The site on this endoribonuclease poses a mixed chemical problem. A helix presents a tryptophan among charged side chains, while nearby loops, rich in glycine, serine and proline, offer mostly backbone and small nonpolar surfaces. The binder, a nanobody, must cover these surfaces while accommodating the polar groups between them. All structures and binding outcomes here are computed, and none has been measured.

Target sequence: MSLMSNRNNISSGSEWEAKIGYSRAVRMGQLVSVSGTTASGPDGPVGGNDLGEQTREALRRIEAALTEAGASATDVIRTRMYLTDMSRWEEAGIAHGEVFGEIRPATTILEVSALIAPALLIEIEADAVIGD

Starting nanobody: QVQLQESGGGLVQAGGSLRLSCAASGYRIENLPTGWYRQAPGKEREFVAAILNERLTLYADSVKGRFTISRDNAKNTVYLQMNSLKPEDTAVYYCAAEDYEDPDYKYWGQGTQVTVSS

Folding the sequences together gives this model.
Amino acid sequence: MSLMSNRNNISSGSEWEAKIGYSRAVRMGQLVSVSGTTASGPDGPVGGNDLGEQTREALRRIEAALTEAGASATDVIRTRMYLTDMSRWEEAGIAHGEVFGEIRPATTILEVSALIAPALLIEIEADAVIGD
Amino acid sequence: QVQLQESGGGLVQAGGSLRLSCAASGYRIENLPTGWYRQAPGKEREFVAAILNERLTLYADSVKGRFTISRDNAKNTVYLQMNSLKPEDTAVYYCAAEDYEDPDYKYWGQGTQVTVSS
């Protein structure tokens, strides 16, 4: 039995996954890691210039990936929020709190110089541990 | 409504050069990775190159060092400079845009023929 039999790479279906070697999420045993997630879209990010709305959309996508892995937001122990403008952290924090206000994962907020597209204001990653 | 229009294809001698253009409308090329695929007769469509932003480009191994992808955000246009062309580069070249998170946001142009003669 190999280590690969205990691992489930959850795919979004994007061809980019094969091009640069990543998964939407990875489950290994009780551990789930969700890749960095944004509000990206063809008309610009969902939510436009509204950081709170971009945060809500990214979290909705994270919750969908968690569900596909057999987890939920209640299993989340870690979030990291990467902002392009730290002065707006409260907008992101309020949106994060709407999902995680009672769960209260270990959370990091950082400012980064850029995300992959200039209209993106936030990227979020999450780790979860599924209980019994 | 997203549209991608390729131009610049044609017939060229081996060792020559061509520059392809992809004029995009219905989205901003800053928002979706945009690039090029090609399909030779009887073969599957294959990835050629993509540009994600000014610092991030990706090339198929078969074209590295010979092809250069670039973009002009003001013109909403992506370019493929093809140098040192070989007969093996003969194909229909398609412009494509694809979101890295959601495969439902994948769009194709109509294609432009590139023919490289010996």
């Amino acid at each position: 039995m190999s280590l690969m039999s205990n691992r489930n790479n959850i795919s979004s279906g994007s061809e980019w996954e094969a091009k640069i070697g990543y998964s939407r999420a990875v489950r290994m045993g009780q551990l789930v890691s969700v890749s960095g997630t944004t509000a990206s879209g063809p008309d610009g990010p969902v939510g436009g210039n509204d950081l709170g709305e971009q945060t809500r959309e990214a979290l909705r996508r994270i919750e969908a990936a968690l569900t596909e892995a057999g987890a939920s937001a209640t299993d989340v122990i870690r979030t990291r929020m990467y902002l392009t403008d730290m002065s707006r952290w409260e907008e992101a924090g309020i949106a994060h709190g709407e999902v995680f206000g009672e769960i209260r994962p270990a959370t990091t907020i950082l400012e980064v110089s850029a995300l992959i597209a200039p209209a993106l204001l936030i990227e979020i990653e999450a780790d979860a541990v599924i209980g019994d | 409504q997203v549209q991608l229009q390729e131009s610049g294809g044609g017939l060229v001698q081996a060792g020559g050069s061509l520059r392809l253009s992809c004029a995009a409308s219905g989205y901003r090329i800053e928002n979706l990775p945009t690039g090029w695929y090609r399909q030779a007769p009887g073969k599957e469509r294959e990835f050629v190159a993509a540009i994600l932003n000014e610092r991030l480009t990706l090339y198929a191994d078969s074209v590295k060092g010979r092809f250069t992808i670039s973009r002009d955000n003001a013109k909403n246009t992506v370019y493929l400079q093809m140098n040192s062309l070989k007969p093996e580069d003969t194909a229909v070249y398609y412009c494509a845009a694809e979101d890295y998170e959601d495969p439902d946001y994948k769009y194709w142009g109509q294609g432009t023929q590139v023919t490289v003669s010996s």

Numbering is sequential along each chain, without an antibody numbering scheme. Residues belong to the binder unless marked as the target's. Each variant is compared with the template, the best design so far, and its edits are kept only if it ranks higher.

## Variant 1

N31Q/L52W is predicted to bind worse than the starting template. N31 in CDR1 lies against target G44, and L52 in CDR2 against target W16 and I116. Both side chains grow and may crowd the interface, but the variant cannot be placed reliably enough to tell.

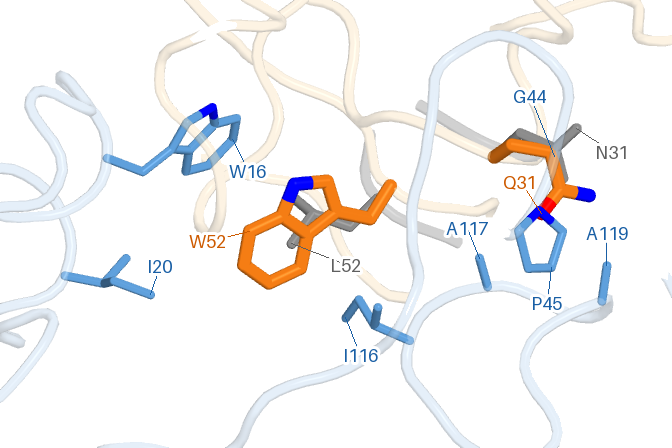
N31Q/L52W near target W16, G44 and I116, with old side chains gray, new ones orange and target residues blue. The close-ups each come from a single predicted structure, whose polar contacts are dashed; some don't hold up in repeat predictions, and the text doesn't count them.

## Variant 2

N31R/L52V ranks far lower. Arginine brings length and charge beside target G44, while valine shortens the reach toward target W16 and I116. Either could be costly, and the binding geometry is again uncertain.

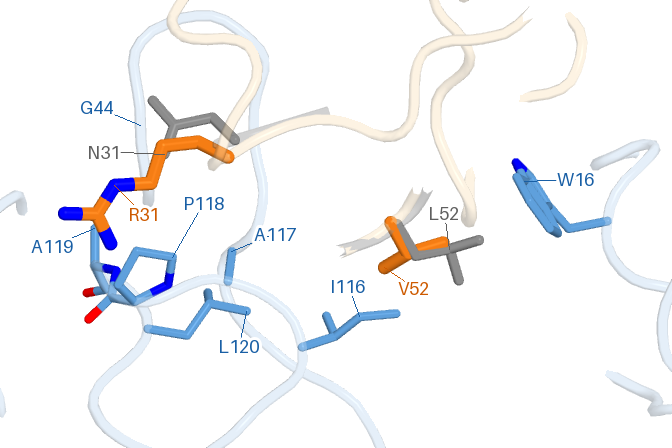
N31R/L52V, overlaid on the template's pose, near target W16, G44 and I116.

## Variant 3

L52I/E98D ranks about level with the template, which stays. Isoleucine preserves the contacts with target W16 and I116. In CDR3, the shorter D98 gives up a salt bridge to target K19 and a hydrogen bond to the backbone of target E15, so these appear dispensable here.

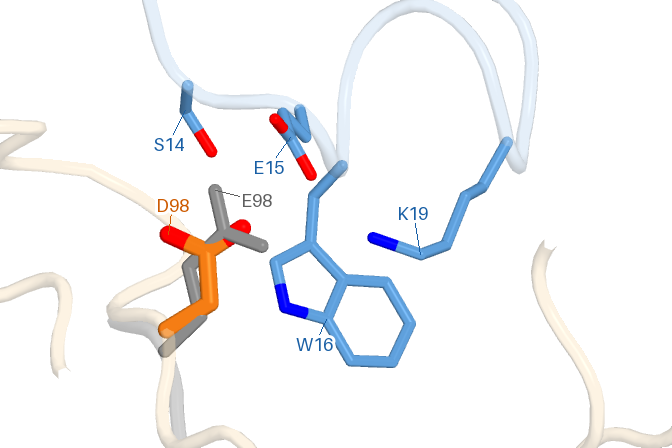
E98D beside target E15, W16 and K19.

## Variant 4

N31L/P103N is predicted to impair binding greatly, and yields no dependable model of the complex. Leucine removes a polar amide beside target G44. Asparagine replaces a proline that rests on target S12 and G13 and may stiffen CDR3.

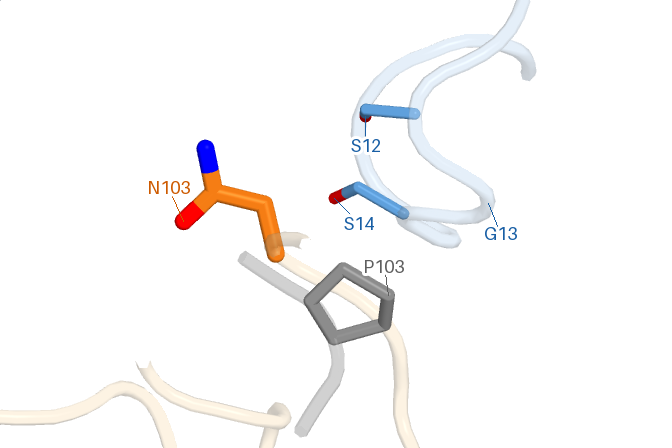
P103N beside target S12, G13 and S14.

## Variant 5

Y27R/R28L/L58F/P103Y scores far below the template. The edits move a positive charge along CDR1 near target P42 and add aromatic bulk where L58 meets target K19 and P103 meets target S12 and G13. With the pose unresolved, no single cause emerges.

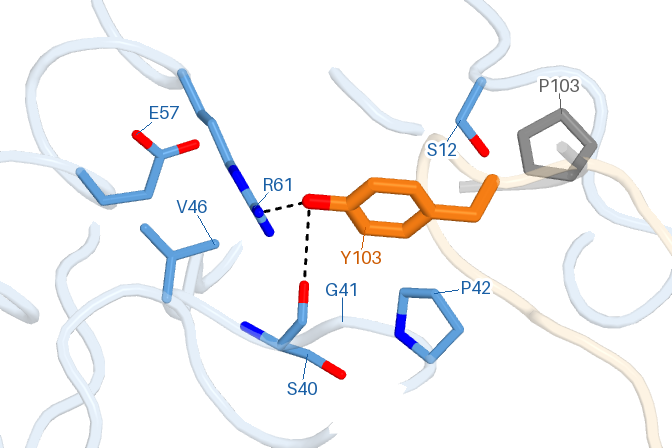
P103Y with target S12, S40, P42 and R61.

## Variant 6

P33V/E98D is predicted to bind better and becomes the template. V33 keeps proline's contact with target W16. D98 again loses the salt bridge to target K19 but hydrogen-bonds to target W16, which gains contact with F47 and loses it with L52. Since E98D brought no gain alongside L52I, valine may suit the tryptophan better, though it is never tested alone.

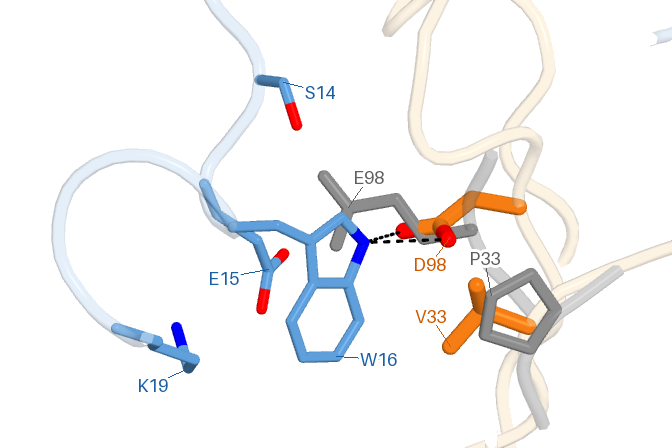
P33V/E98D around target E15, W16 and K19.

## Variant 7

L32Y/D98N ranks lower. Y32 adds a hydrogen bond to the backbone of target P42. N98 removes the like-charge pairing with target E15, but loses its hydrogen bond to target W16 and only grazes that residue. Holding the tryptophan may matter more than relieving the repulsion.

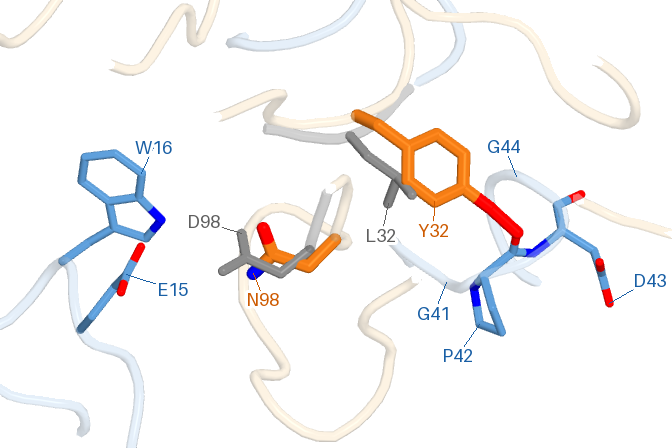
L32Y/D98N near target E15, W16 and P42.

## Variant 8

E30L/L58G is predicted to bind much worse. L30 settles against target P118, which glutamate only brushed, but G58 has no side chain to cover target W16 and I20 as leucine did. The lost nonpolar cover, or glycine's flexibility, plausibly outweighs the gain.

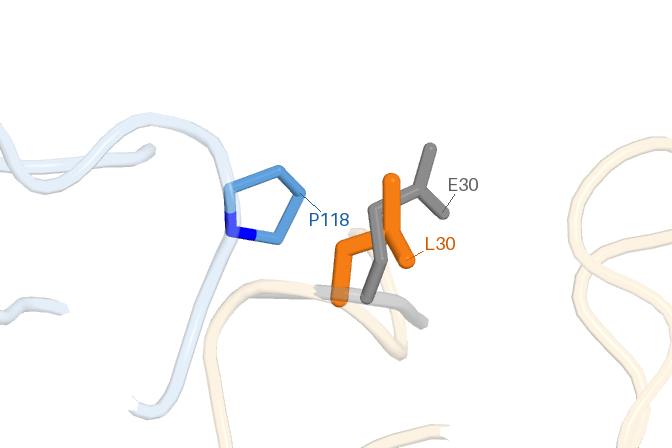
E30L beside target P118.

## Variant 9

D99M/Y105N scores below the template. Methionine trades a hydrogen bond to target S40 for contact with target G41 and P42, while N105 loses the tyrosine's hold on that proline. D98 also slips from target W16. The new nonpolar contact apparently cannot repay these losses.

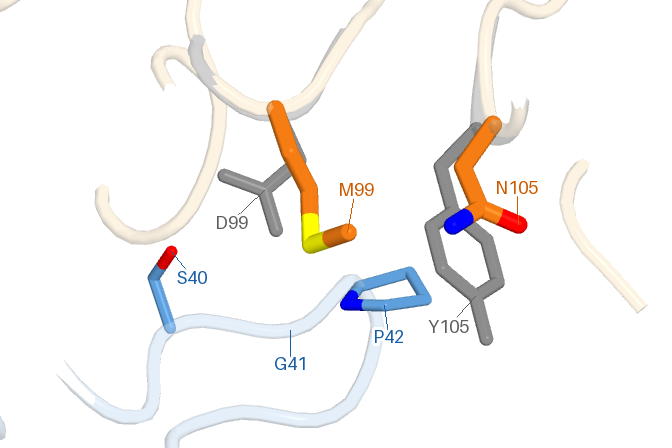
D99M/Y105N along target S40, G41 and P42.

## Variant 10

Y27D/L56I is predicted to improve binding, and both edits are carried forward. D27 sits closer against target P42 than tyrosine did, though near the like charge of target D43. I56 loosens contact with target I116, while Y100 gains target A117 and, along with D99, loses a hydrogen bond. These contacts do not readily explain the gain.

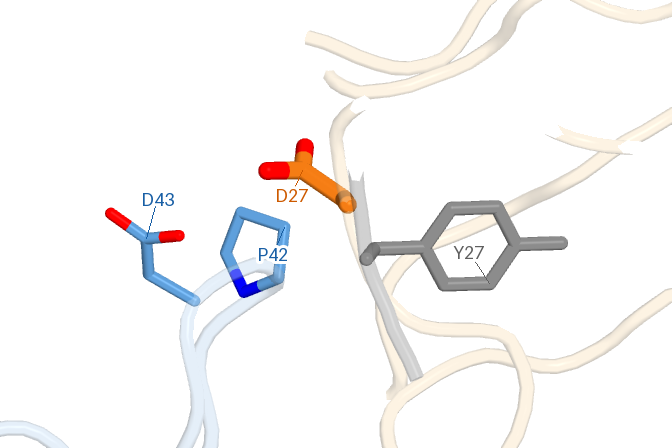
Y27D beside target P42 and D43.

## Variant 11

R28Y/L52Y/Y100T/E101R ranks far lower, and its orientation is uncertain. Besides adding rings at positions 28 and 52, it removes the one lying on target S40, I116 and A117. It also reverses the charge of E101, which hydrogen-bonds to target T38 beside target R61, so repulsion may contribute.

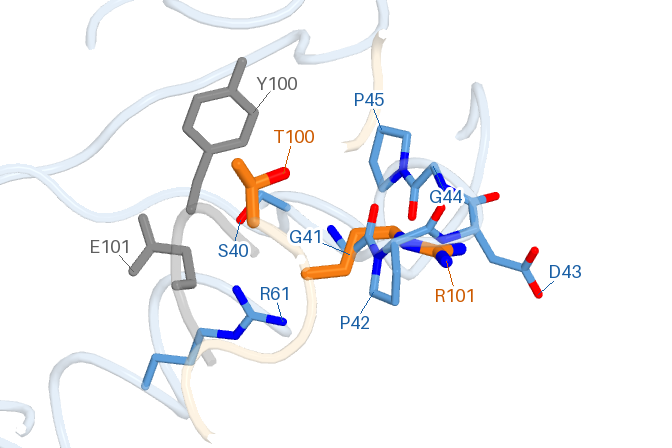
Y100T/E101R, overlaid on the template's pose, near target S40, P42 and R61.

## Variant 12

R28L/V33Q/D98V/E101N is predicted to bind far worse. R28 makes little contact, but V33 and D98 both adjoin target W16, and the edits swap their polar and nonpolar characters. E101 also loses its charge near target R61. No reliable pose is available to separate these effects.

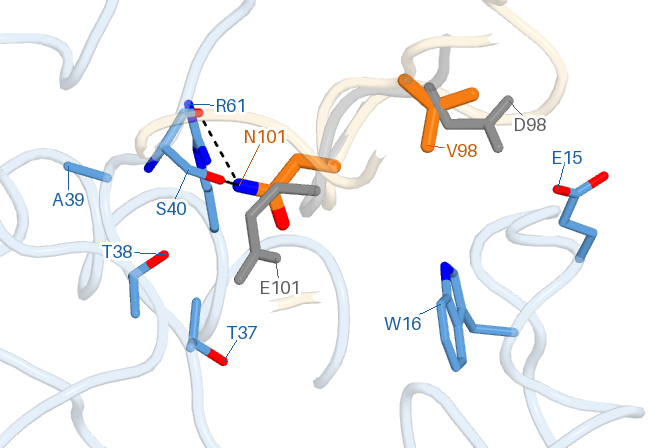
D98V/E101N near target W16, T38 and R61.

## Variant 13

D27Y/I29L/Y105H/Y107K scores above the template and replaces it. The restored Y27 removes an acid near target D43, lies along target D43 and G44, and hydrogen-bonds to the latter's backbone. H105 stays on target P42, while positions 29 and 107 make no lasting contact before or after. N31 shifts to target P118 and A119, and the backbone of Q1 bonds to target D43. A better-seated CDR1 may explain the gain, but no edit is isolated.

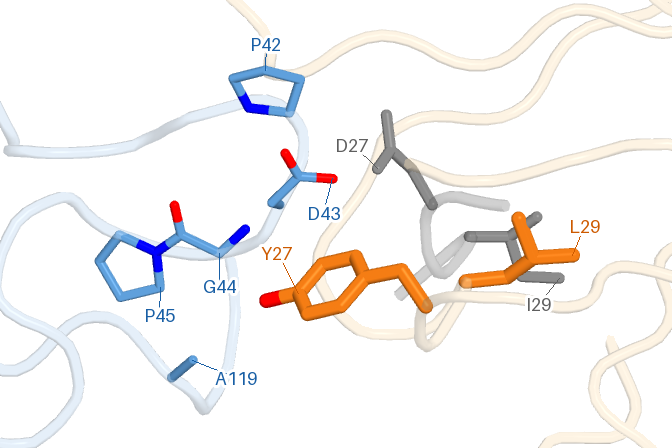
D27Y/I29L near target P42, D43, G44 and A119.

## Variant 14

D99W/Y100V is predicted to impair binding severely. W99 still spans target S40 to P42, with a hydrogen bond to the backbone of target G41 replacing that to S40. V100 keeps its backbone bond to target S14 but no longer covers target I116 and A117, probably a costly gap. N31 and D98 also lose contacts.

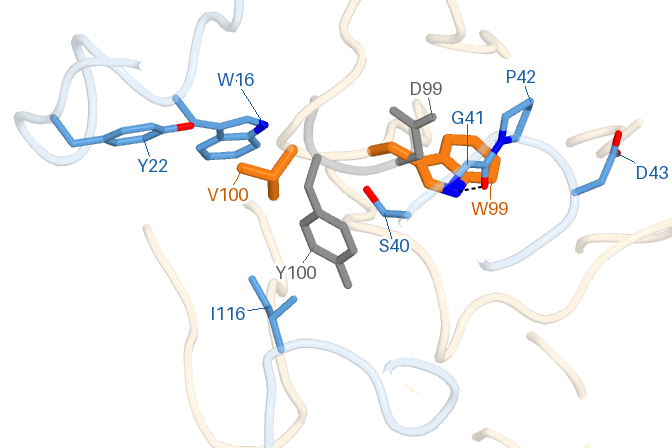
D99W/Y100V near target S40, G41, P42 and I116.

## Variant 15

L52Y/Y100K scores far below the template, with no trustworthy pose. Both original residues touch target I116. A larger ring on one side and a charged amine on the other seem poorly matched to this nonpolar patch.

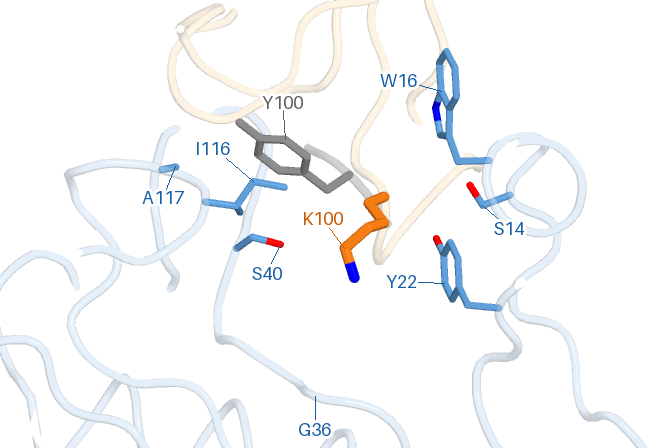
Y100K near target W16, I116 and A117.

## Variant 16

L32V/L52I ranks much lower. V32 loses leucine's light touch on target G41 and P42. I52 keeps target I116 but not W16, and N53 loses its hydrogen bond to the backbone of target I116. L52I was tolerated alongside E98D, so valine or the changed surroundings may be responsible.

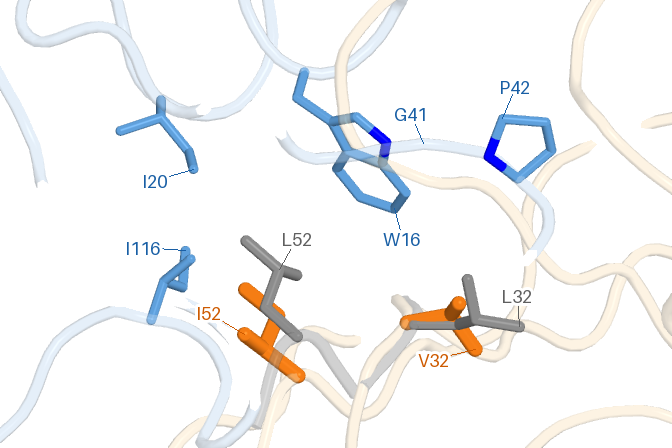
L32V/L52I near target W16, P42 and I116.

## Variant 17

Y27T/E30T is predicted to bind worse. T27 hydrogen-bonds to the backbone of target P42 but gives up the ring's contacts with target D43 and G44, while position 30 remains marginal. Q1 and N31 lose contacts too, suggesting that tyrosine helps seat CDR1 in this template.

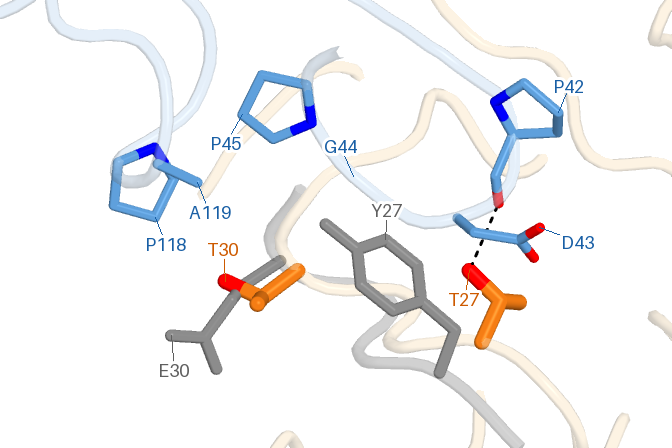
Y27T/E30T near target P42, D43, G44 and P118.

## Variant 18

L32Y/K106R ranks lower. R106 preserves the salt bridge to target E15, and Y32 hydrogen-bonds to the backbone of target P42 and G44. However, Y27 no longer rests on target G44, and Q1 loses its bond to target D43. As in variant 7, the added ring may disturb its neighbors.

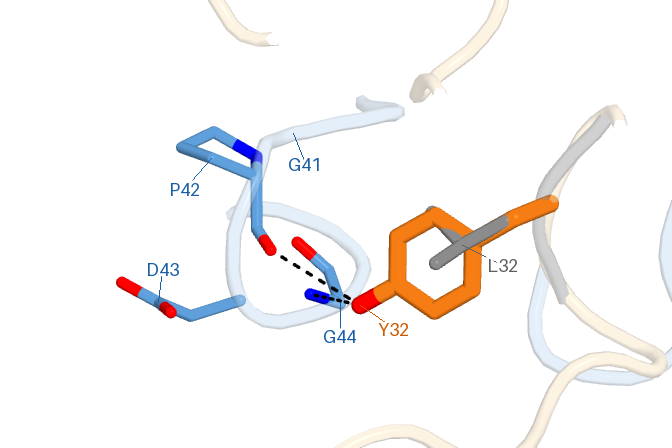
L32Y beside target P42, D43 and G44.

## What the target asks of a binder

The best design is variant 13, which has a confidently modelled interface and is predicted to bind far better than the start. It carries I29L/P33V/L56I/E98D/Y105H/Y107K, with position 27 back to tyrosine.

Final nanobody: QVQLQESGGGLVQAGGSLRLSCAASGYRLENLVTGWYRQAPGKEREFVAAILNERITLYADSVKGRFTISRDNAKNTVYLQMNSLKPEDTAVYYCAADDYEDPDHKKWGQGTQVTVSS

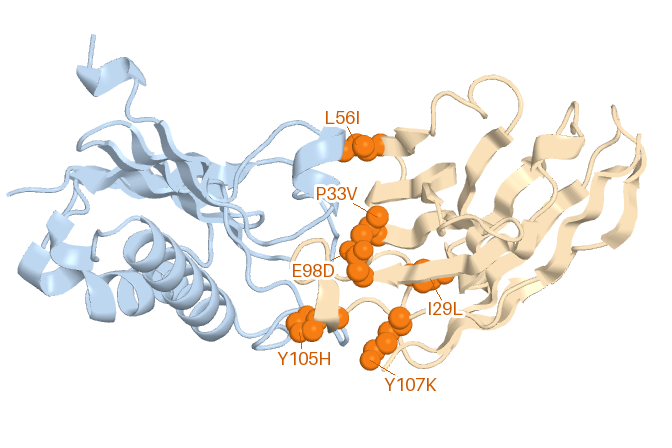
The final complex, with the target pale blue, the binder pale orange and side chains that differ from the start as orange spheres.

The predictions favor nonpolar cover of target W16 by V33, F47, A50, L52 and L58, with D98 supplying a hydrogen bond. At target I116 and A117, they favor the ring of Y100, with L52 and the hydrogen-bonding N53 alongside. Along the loop from target S40 to G44, they favor aspartate at position 99 and, in the final context, rings at 27 and 105. Polar support comes from N31 at the backbone of target A119, Y37 and K106 at target E15, and E101, now paired with target R24.

The predictions disfavor large aromatics at 52, tyrosine at 32, glycine at 58, and replacement of N31, Y100, E101 or P103. Because edits always come in groups, these preferences remain inferences. Overall, the modelled interface rewards keeping the nonpolar patches covered more consistently than it rewards an extra hydrogen bond.